Researcher: The target is the TipAS antibiotic-recognition domain-containing protein from Staphylococcus pseudintermedius, possibly just one domain of it, and the binder is an antibody Fv.

Target: MLFLLLKTIEEQALPIAHPTAEQAFLAHQNWLKHMVPNYSTDYHQQLADLYIQDSRFSAYYKQYAGEQAPYILNKLIKHYT

Starting design: VH: QVQLQESGPGLVKPSETLSLTCTVSGFSITSGALHWVRQAPGKGLEWLGVIDSSRNTFYNTPFTSRLTISVDTSKNQFSLKLSSVTAADTAVYYCARTSKMPFYHWGQGTLVTVSS VL: EIVLTQSPDFQSVTPKEKVTITCRASQSVGDDLHWYQQKPDQSPKLLIKHTSTLVSGIPSRFSGSGSGTDFTLTINSLEAEDAATYYCQQFLVYPLTFGQGTKLEIK

How does this design sit?

Modeller: Every structure and binding effect here is a computational prediction, not a measurement. Numbering runs sequentially along each chain.

Heavy-chain Ser53, Thr98, Ser99 and Lys100 hydrogen-bond to the target's helical Glu10–Gln12 stretch. Light-chain residues 91 to 94, in CDR-L3, lie along the following target loop from Pro15 to His18, and heavy-chain Phe58 rests on target His18 and Pro19. Light-chain Asp31 and Asp32 form salt bridges with target Lys75.

Researcher: Is light-chain Phe91→Gln with Tyr94→Leu an upgrade or a downgrade for binding?

Modeller: A predicted downgrade. Both original rings lie against target Pro15, and light-chain Tyr94 also meets target His18. The variant cannot be placed reliably. Aromatic faces suit proline, so their loss may be the cause, though the two changes cannot be separated.

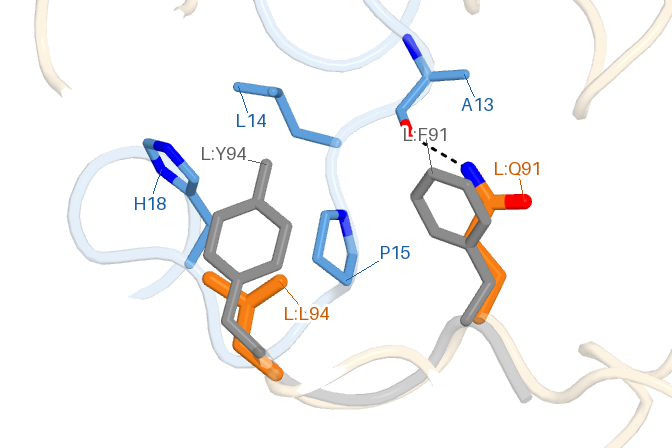
Light-chain Phe91→Gln and Tyr94→Leu near target Pro15 and His18, with old side chains gray, new ones orange and target residues blue. Here and below, any dashes link polar atoms that lie close in one sampled model; a bond that most other predictions lack is treated as absent in the text.

Researcher: Would light-chain Leu92→Trp with Tyr94→Trp make the binder better?

Modeller: Probably not; the prediction is worse. Light-chain Leu92 originally bonds backbone to backbone with target Ala17, while Tyr94 covers target Pro15 and His18. No dependable pose emerges afterwards, perhaps because the paired tryptophans are too bulky for this loop.

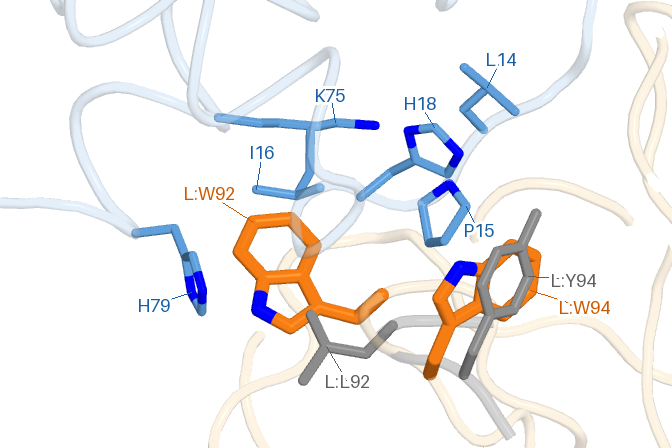
Light-chain Leu92→Trp and Tyr94→Trp near target Pro15, Ile16, His18 and His79.

Researcher: Is the binder improved by light-chain Phe91→Tyr?

Modeller: It appears so, by a large predicted margin, and this becomes the incumbent, the design that later changes build on. The ring stays on target Pro15, and the added hydroxyl bonds to the backbone of target Ala13, plausibly fixing the loop in place.

The heavy-chain contacts shift too. Gly32 gains a backbone bond with target Glu11, Ser54 replaces Ser53 in bonding target Gln12, and Phe58 leaves target His18.

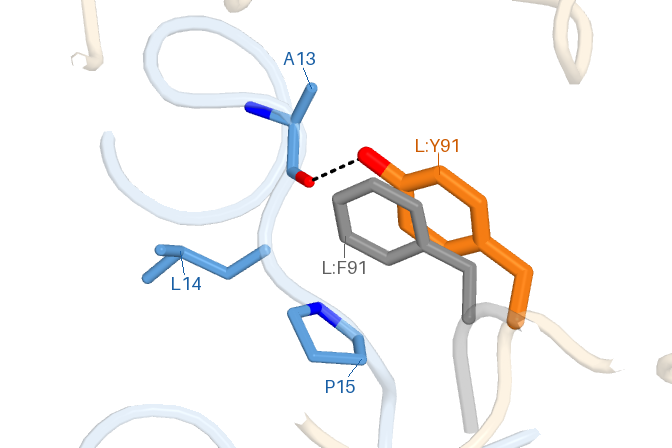
Light-chain Phe91→Tyr beside target Ala13, Leu14 and Pro15.

Researcher: Tell me whether heavy-chain Lys100→Arg with light-chain Val93→Tyr gains or loses affinity.

Modeller: It loses a great deal of predicted affinity. The incumbent's lysine rests against target Gln68, whereas the arginine forms salt bridges and backbone bonds with target Glu10 and Glu11. The tyrosine keeps valine's contact with target Ala17 and adds His79. Meanwhile, heavy-chain Gly32 and Ser54 lose their bonds as Ser53 returns to target Gln12. That rearrangement may cost something, but the contacts do not explain so large a drop.

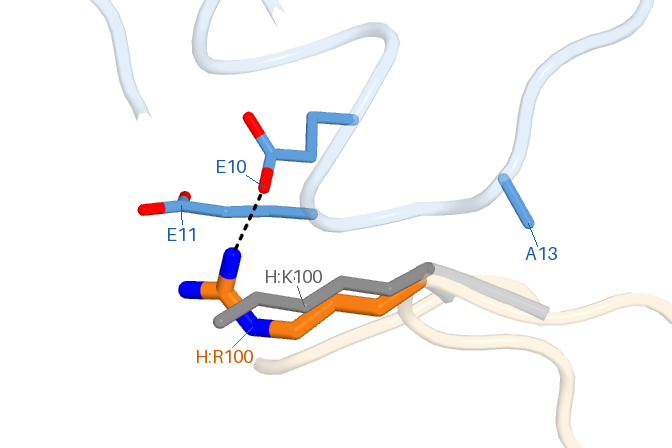
Heavy-chain Lys100→Arg near target Glu10 and Glu11, with the old binder laid onto the new pose.

Researcher: In which direction does heavy-chain Asp52→Gln with light-chain Thr51→Ala push binding?

Modeller: Upward, by prediction, so both join the incumbent. Heavy-chain residue 52, in CDR-H2, moves its contact from target Gln12 to Leu14, and a longer, neutral side chain may suit that hydrophobic neighbour. Light-chain residue 51 has no lasting target contact in either form, but neither change can be credited alone.

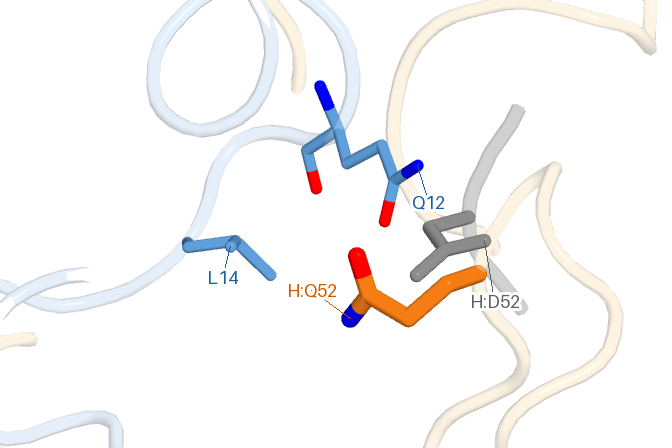
Heavy-chain Asp52→Gln beside target Gln12 and Leu14.

Researcher: Is heavy-chain Arg55→Gly with light-chain Tyr91→Gln an upgrade or a downgrade?

Modeller: A computed downgrade. The new glutamine still bonds to the backbone of target Ala13, but the packing on Pro15 goes. Heavy-chain residue 55 has no regular target contact either way. Heavy-chain Gln52 swaps target Leu14 for His18, and the heavy-chain Gly32 and Ser54 bonds give way to bonding by Ser53. The missing ring is a likely cause, though this round does not isolate it.

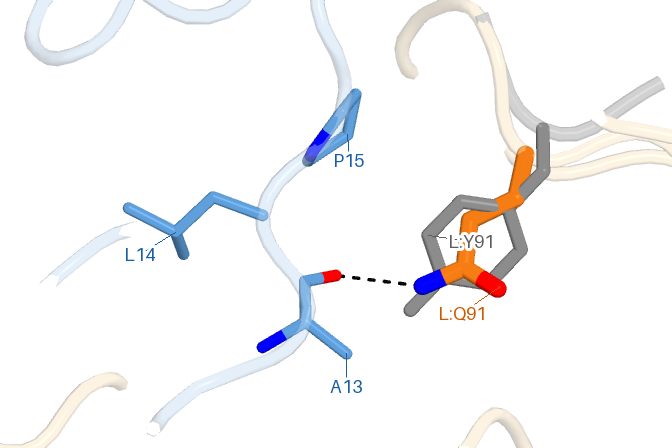
Light-chain Tyr91→Gln beside target Ala13 and Pro15.

Researcher: Would heavy-chain Ala33→Gln make the binder better?

Modeller: Probably not; it looks far worse in the prediction. This CDR-H1 alanine only grazes target Gln12 and Ala13, and with glutamine the complex has no trustworthy arrangement. I infer that there is little room here.

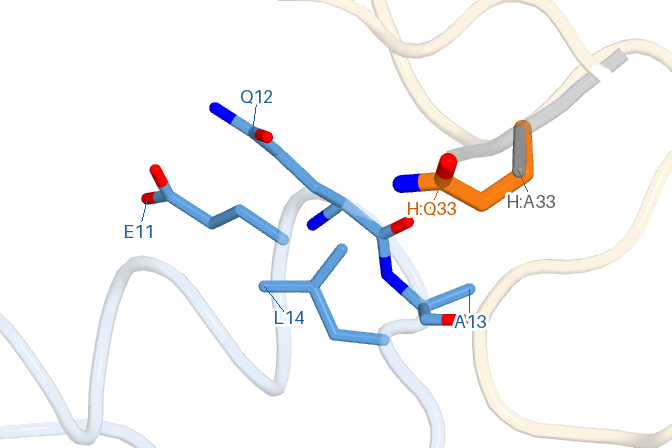
Heavy-chain Ala33→Gln near target Gln12 and Ala13, with the variant laid onto the earlier design's pose.

Researcher: Is the binder improved by light-chain Tyr94→Gly?

Modeller: It appears not; modelled binding worsens sharply. Glycine removes the ring lying against target Pro15 and His18, and the pose becomes uncertain. This lone change suggests that the side chain is an anchor, although glycine may also loosen CDR-L3.

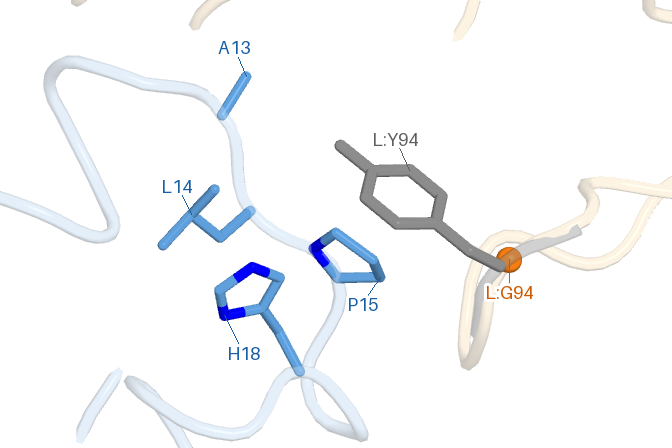
Light-chain Tyr94→Gly beside target Pro15 and His18.

Researcher: Does light-chain Tyr94→Phe gain or lose affinity?

Modeller: It loses predicted affinity. Phenylalanine covers target Pro15 and His18 as tyrosine does. The hydroxyl therefore seems to matter, but the contacts do not show why.

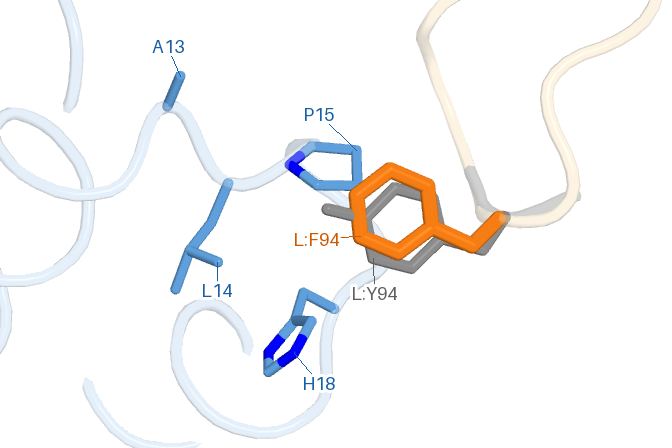
Light-chain Tyr94→Phe beside target Pro15 and His18.

Researcher: Which way does heavy-chain Ser31→Pro push binding?

Modeller: Nowhere much; the prediction stays put, and so does the incumbent. Serine skims target Glu11 and proline sits more fully against it, which apparently adds little.

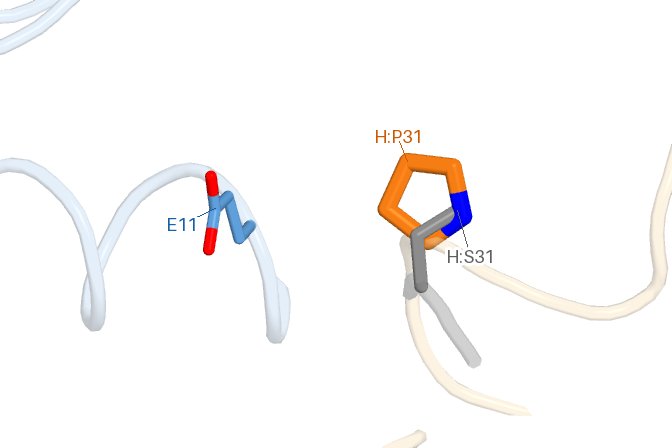
Heavy-chain Ser31→Pro beside target Glu11.

Researcher: Is heavy-chain Ser31→Tyr with light-chain Gly30→Asp an upgrade or a downgrade?

Modeller: A predicted upgrade, and both enter the incumbent. Where serine only brushes target Glu11, tyrosine lies against it and hydrogen-bonds to target Glu10. In CDR-L1, glycine has no stable partner, while aspartate rests on target His79 and hydrogen-bonds to it, a natural pairing of carboxylate and imidazole. This round alone cannot apportion the gain.

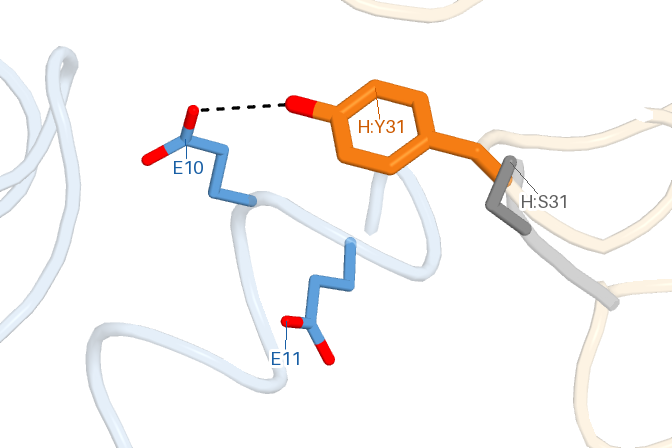
Heavy-chain Ser31→Tyr beside target Glu10 and Glu11.

Researcher: Would the reversal, heavy-chain Tyr31→Ser, make the binder better?

Modeller: Probably not; predicted binding looks about unchanged. The bond to target Glu10 and most of the contact with Glu11 disappear at no clear cost. That points to light-chain Asp30, still present, as the main source of the previous gain. The incumbent keeps its tyrosine.

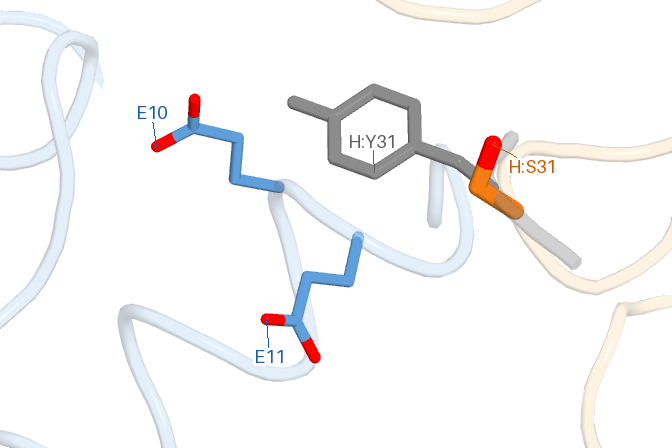
Heavy-chain Tyr31→Ser beside target Glu10 and Glu11.

Researcher: Is the binder improved by heavy-chain Ser54→Thr?

Modeller: It appears not; the prediction hardly moves, and serine stays. Its hydrogen bond to target Gln12 becomes a glancing contact with threonine, so that bond seems dispensable.

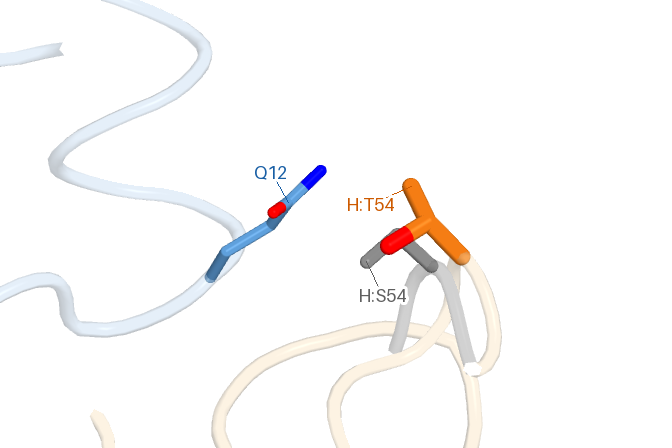
Heavy-chain Ser54→Thr beside target Gln12.

Researcher: Tell me whether heavy-chain Gln52→Tyr gains or loses affinity.

Modeller: It loses modelled affinity. In the present incumbent, glutamine only lightly meets target Gln12 and Leu14. Tyrosine sits against both, and heavy-chain Ser54 loses its bond to target Gln12. Since that bond seems dispensable, an awkward fit of the bulky ring is the likelier reason.

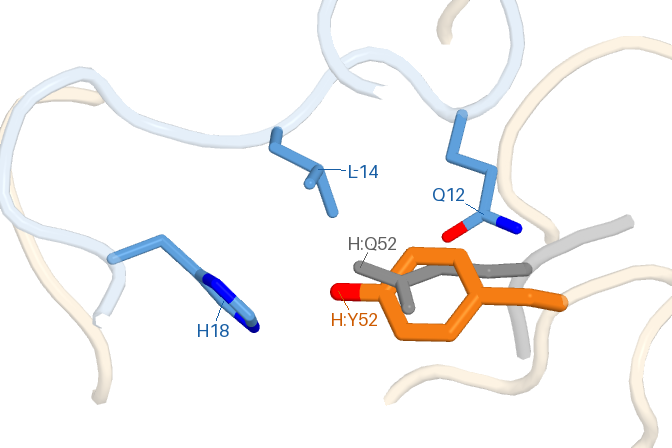
Heavy-chain Gln52→Tyr near target Gln12, Leu14 and His18.

Researcher: In which direction does heavy-chain Tyr31→Phe with light-chain Val93→Ala push binding?

Modeller: Neither way; computed binding stays about level, and the incumbent stands. Phenylalanine keeps the contact with target Glu11 but cannot bond to Glu10. Valine's packing against target Ala17 dwindles to faint contacts with Pro15 and Ala17. Neither the hydroxyl nor the valine's bulk looks essential.

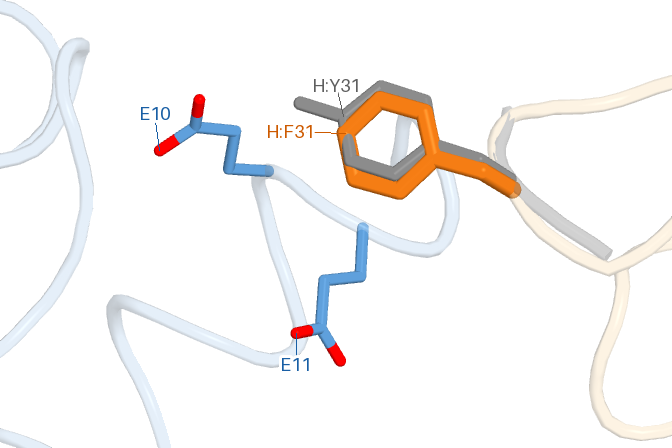
Heavy-chain Tyr31→Phe beside target Glu10 and Glu11.

Researcher: Is light-chain Asp31→Met with Tyr94→Pro an upgrade or a downgrade?

Modeller: A steep predicted downgrade. Methionine cannot replace the salt bridge to target Lys75, proline lacks the aromatic face that covers target Pro15 and His18, and no convincing pose remains. Earlier rounds make the lost tyrosine a sufficient suspect, so the salt bridge's worth stays unknown.

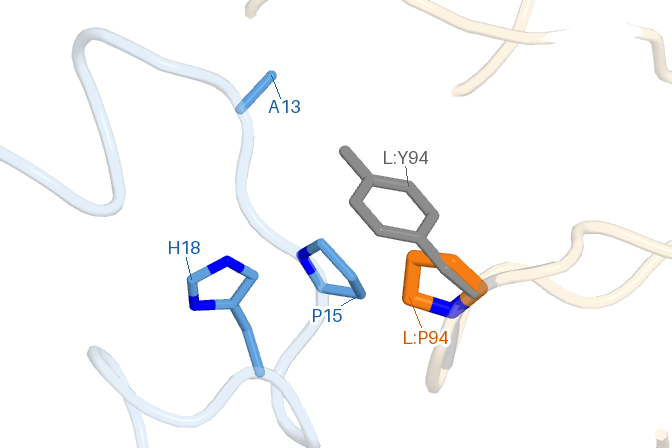
Light-chain Tyr94→Pro near target Pro15 and His18, with the variant laid onto the earlier design's pose.

Researcher: Would heavy-chain Gly32→His make the binder better?

Modeller: Probably not; binding is expected to weaken. Glycine's backbone bond with target Glu11 goes, and histidine only skims target Glu11 and Gln12. Heavy-chain Tyr31 also loses its contacts, while heavy-chain Ala33 and Ser53 engage target Gln12. Having no side chain may be what lets glycine bring CDR-H1 close.

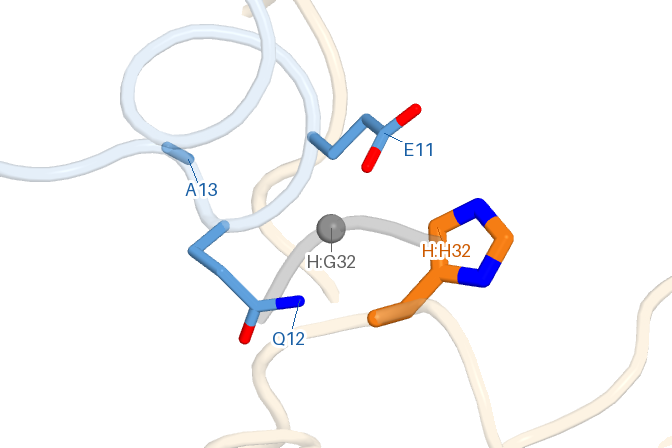
Heavy-chain Gly32→His near target Glu11, Gln12 and Ala13.

Researcher: Is the binder improved by heavy-chain Thr98→Arg with light-chain Asp30→Arg?

Modeller: It appears not; predicted binding falls heavily. In the incumbent, the threonine just reaches target Ala13 and the aspartate bonds to target His79. With the arginines, the placement is unresolved. Crowding near target Ala13, the loss of the partner for His79, or both could be responsible.

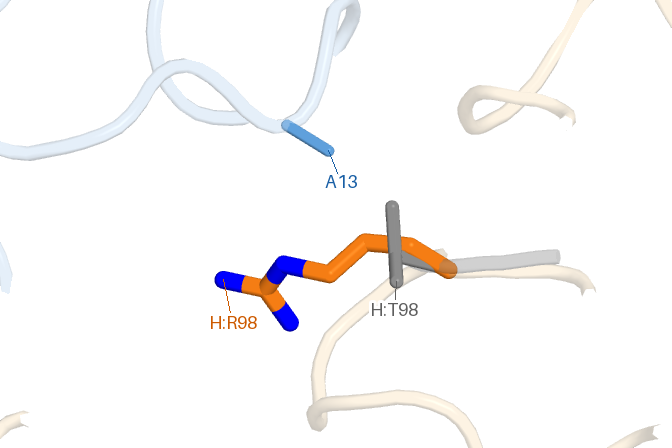
Heavy-chain Thr98→Arg near target Ala13, with the variant laid onto the earlier design's pose.

Researcher: Which design comes out best overall?

Modeller: The incumbent, carrying heavy-chain Ser31→Tyr and Asp52→Gln with light-chain Gly30→Asp, Thr51→Ala and Phe91→Tyr. It is predicted to bind far better than the starting design, and its interface is modelled with confidence.

Final design: VH: QVQLQESGPGLVKPSETLSLTCTVSGFSITYGALHWVRQAPGKGLEWLGVIQSSRNTFYNTPFTSRLTISVDTSKNQFSLKLSSVTAADTAVYYCARTSKMPFYHWGQGTLVTVSS VL: EIVLTQSPDFQSVTPKEKVTITCRASQSVDDDLHWYQQKPDQSPKLLIKHASTLVSGIPSRFSGSGSGTDFTLTINSLEAEDAATYYCQQYLVYPLTFGQGTKLEIK

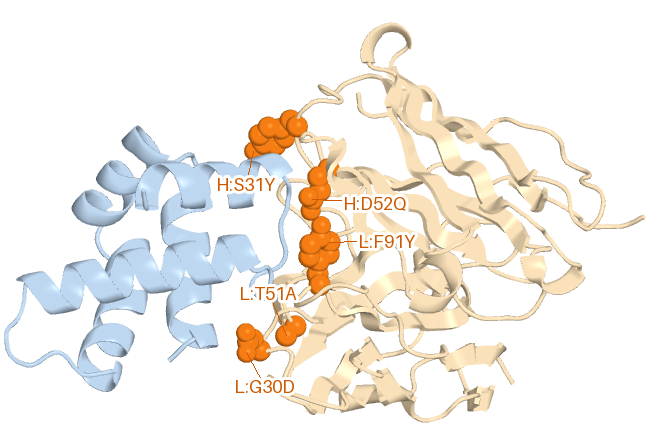
The whole final complex, with the target pale blue, the binder pale orange and side chains that differ from the start as orange spheres.

Researcher: What does this target want from a binder?

Modeller: The predictions favor light-chain tyrosines around target Pro15. Tyr91 combines ring packing with a bond to the backbone of target Ala13, and Tyr94 also covers target His18, where even phenylalanine falls short. They favor light-chain Asp30 as a partner for target His79. The light-chain Asp31 salt bridge to target Lys75 and the light-chain Leu92 backbone bonds to target Ile16 and Ala17 look worth keeping, though neither position is changed alone.

Against target Glu11 to Ala13, they favor small residues, heavy-chain Gly32 and Ala33. At heavy-chain 52, glutamine fares better than tyrosine, while heavy-chain 31 accepts varied side chains and 54 accepts threonine.

They disfavor replacing either of those light-chain tyrosines or adding bulk where the heavy chain approaches the target closely. Arginine at heavy-chain 98 or 100 also warrants caution, though each appears only alongside another change. Extra contacts, even salt bridges, do not by themselves mean better predicted binding.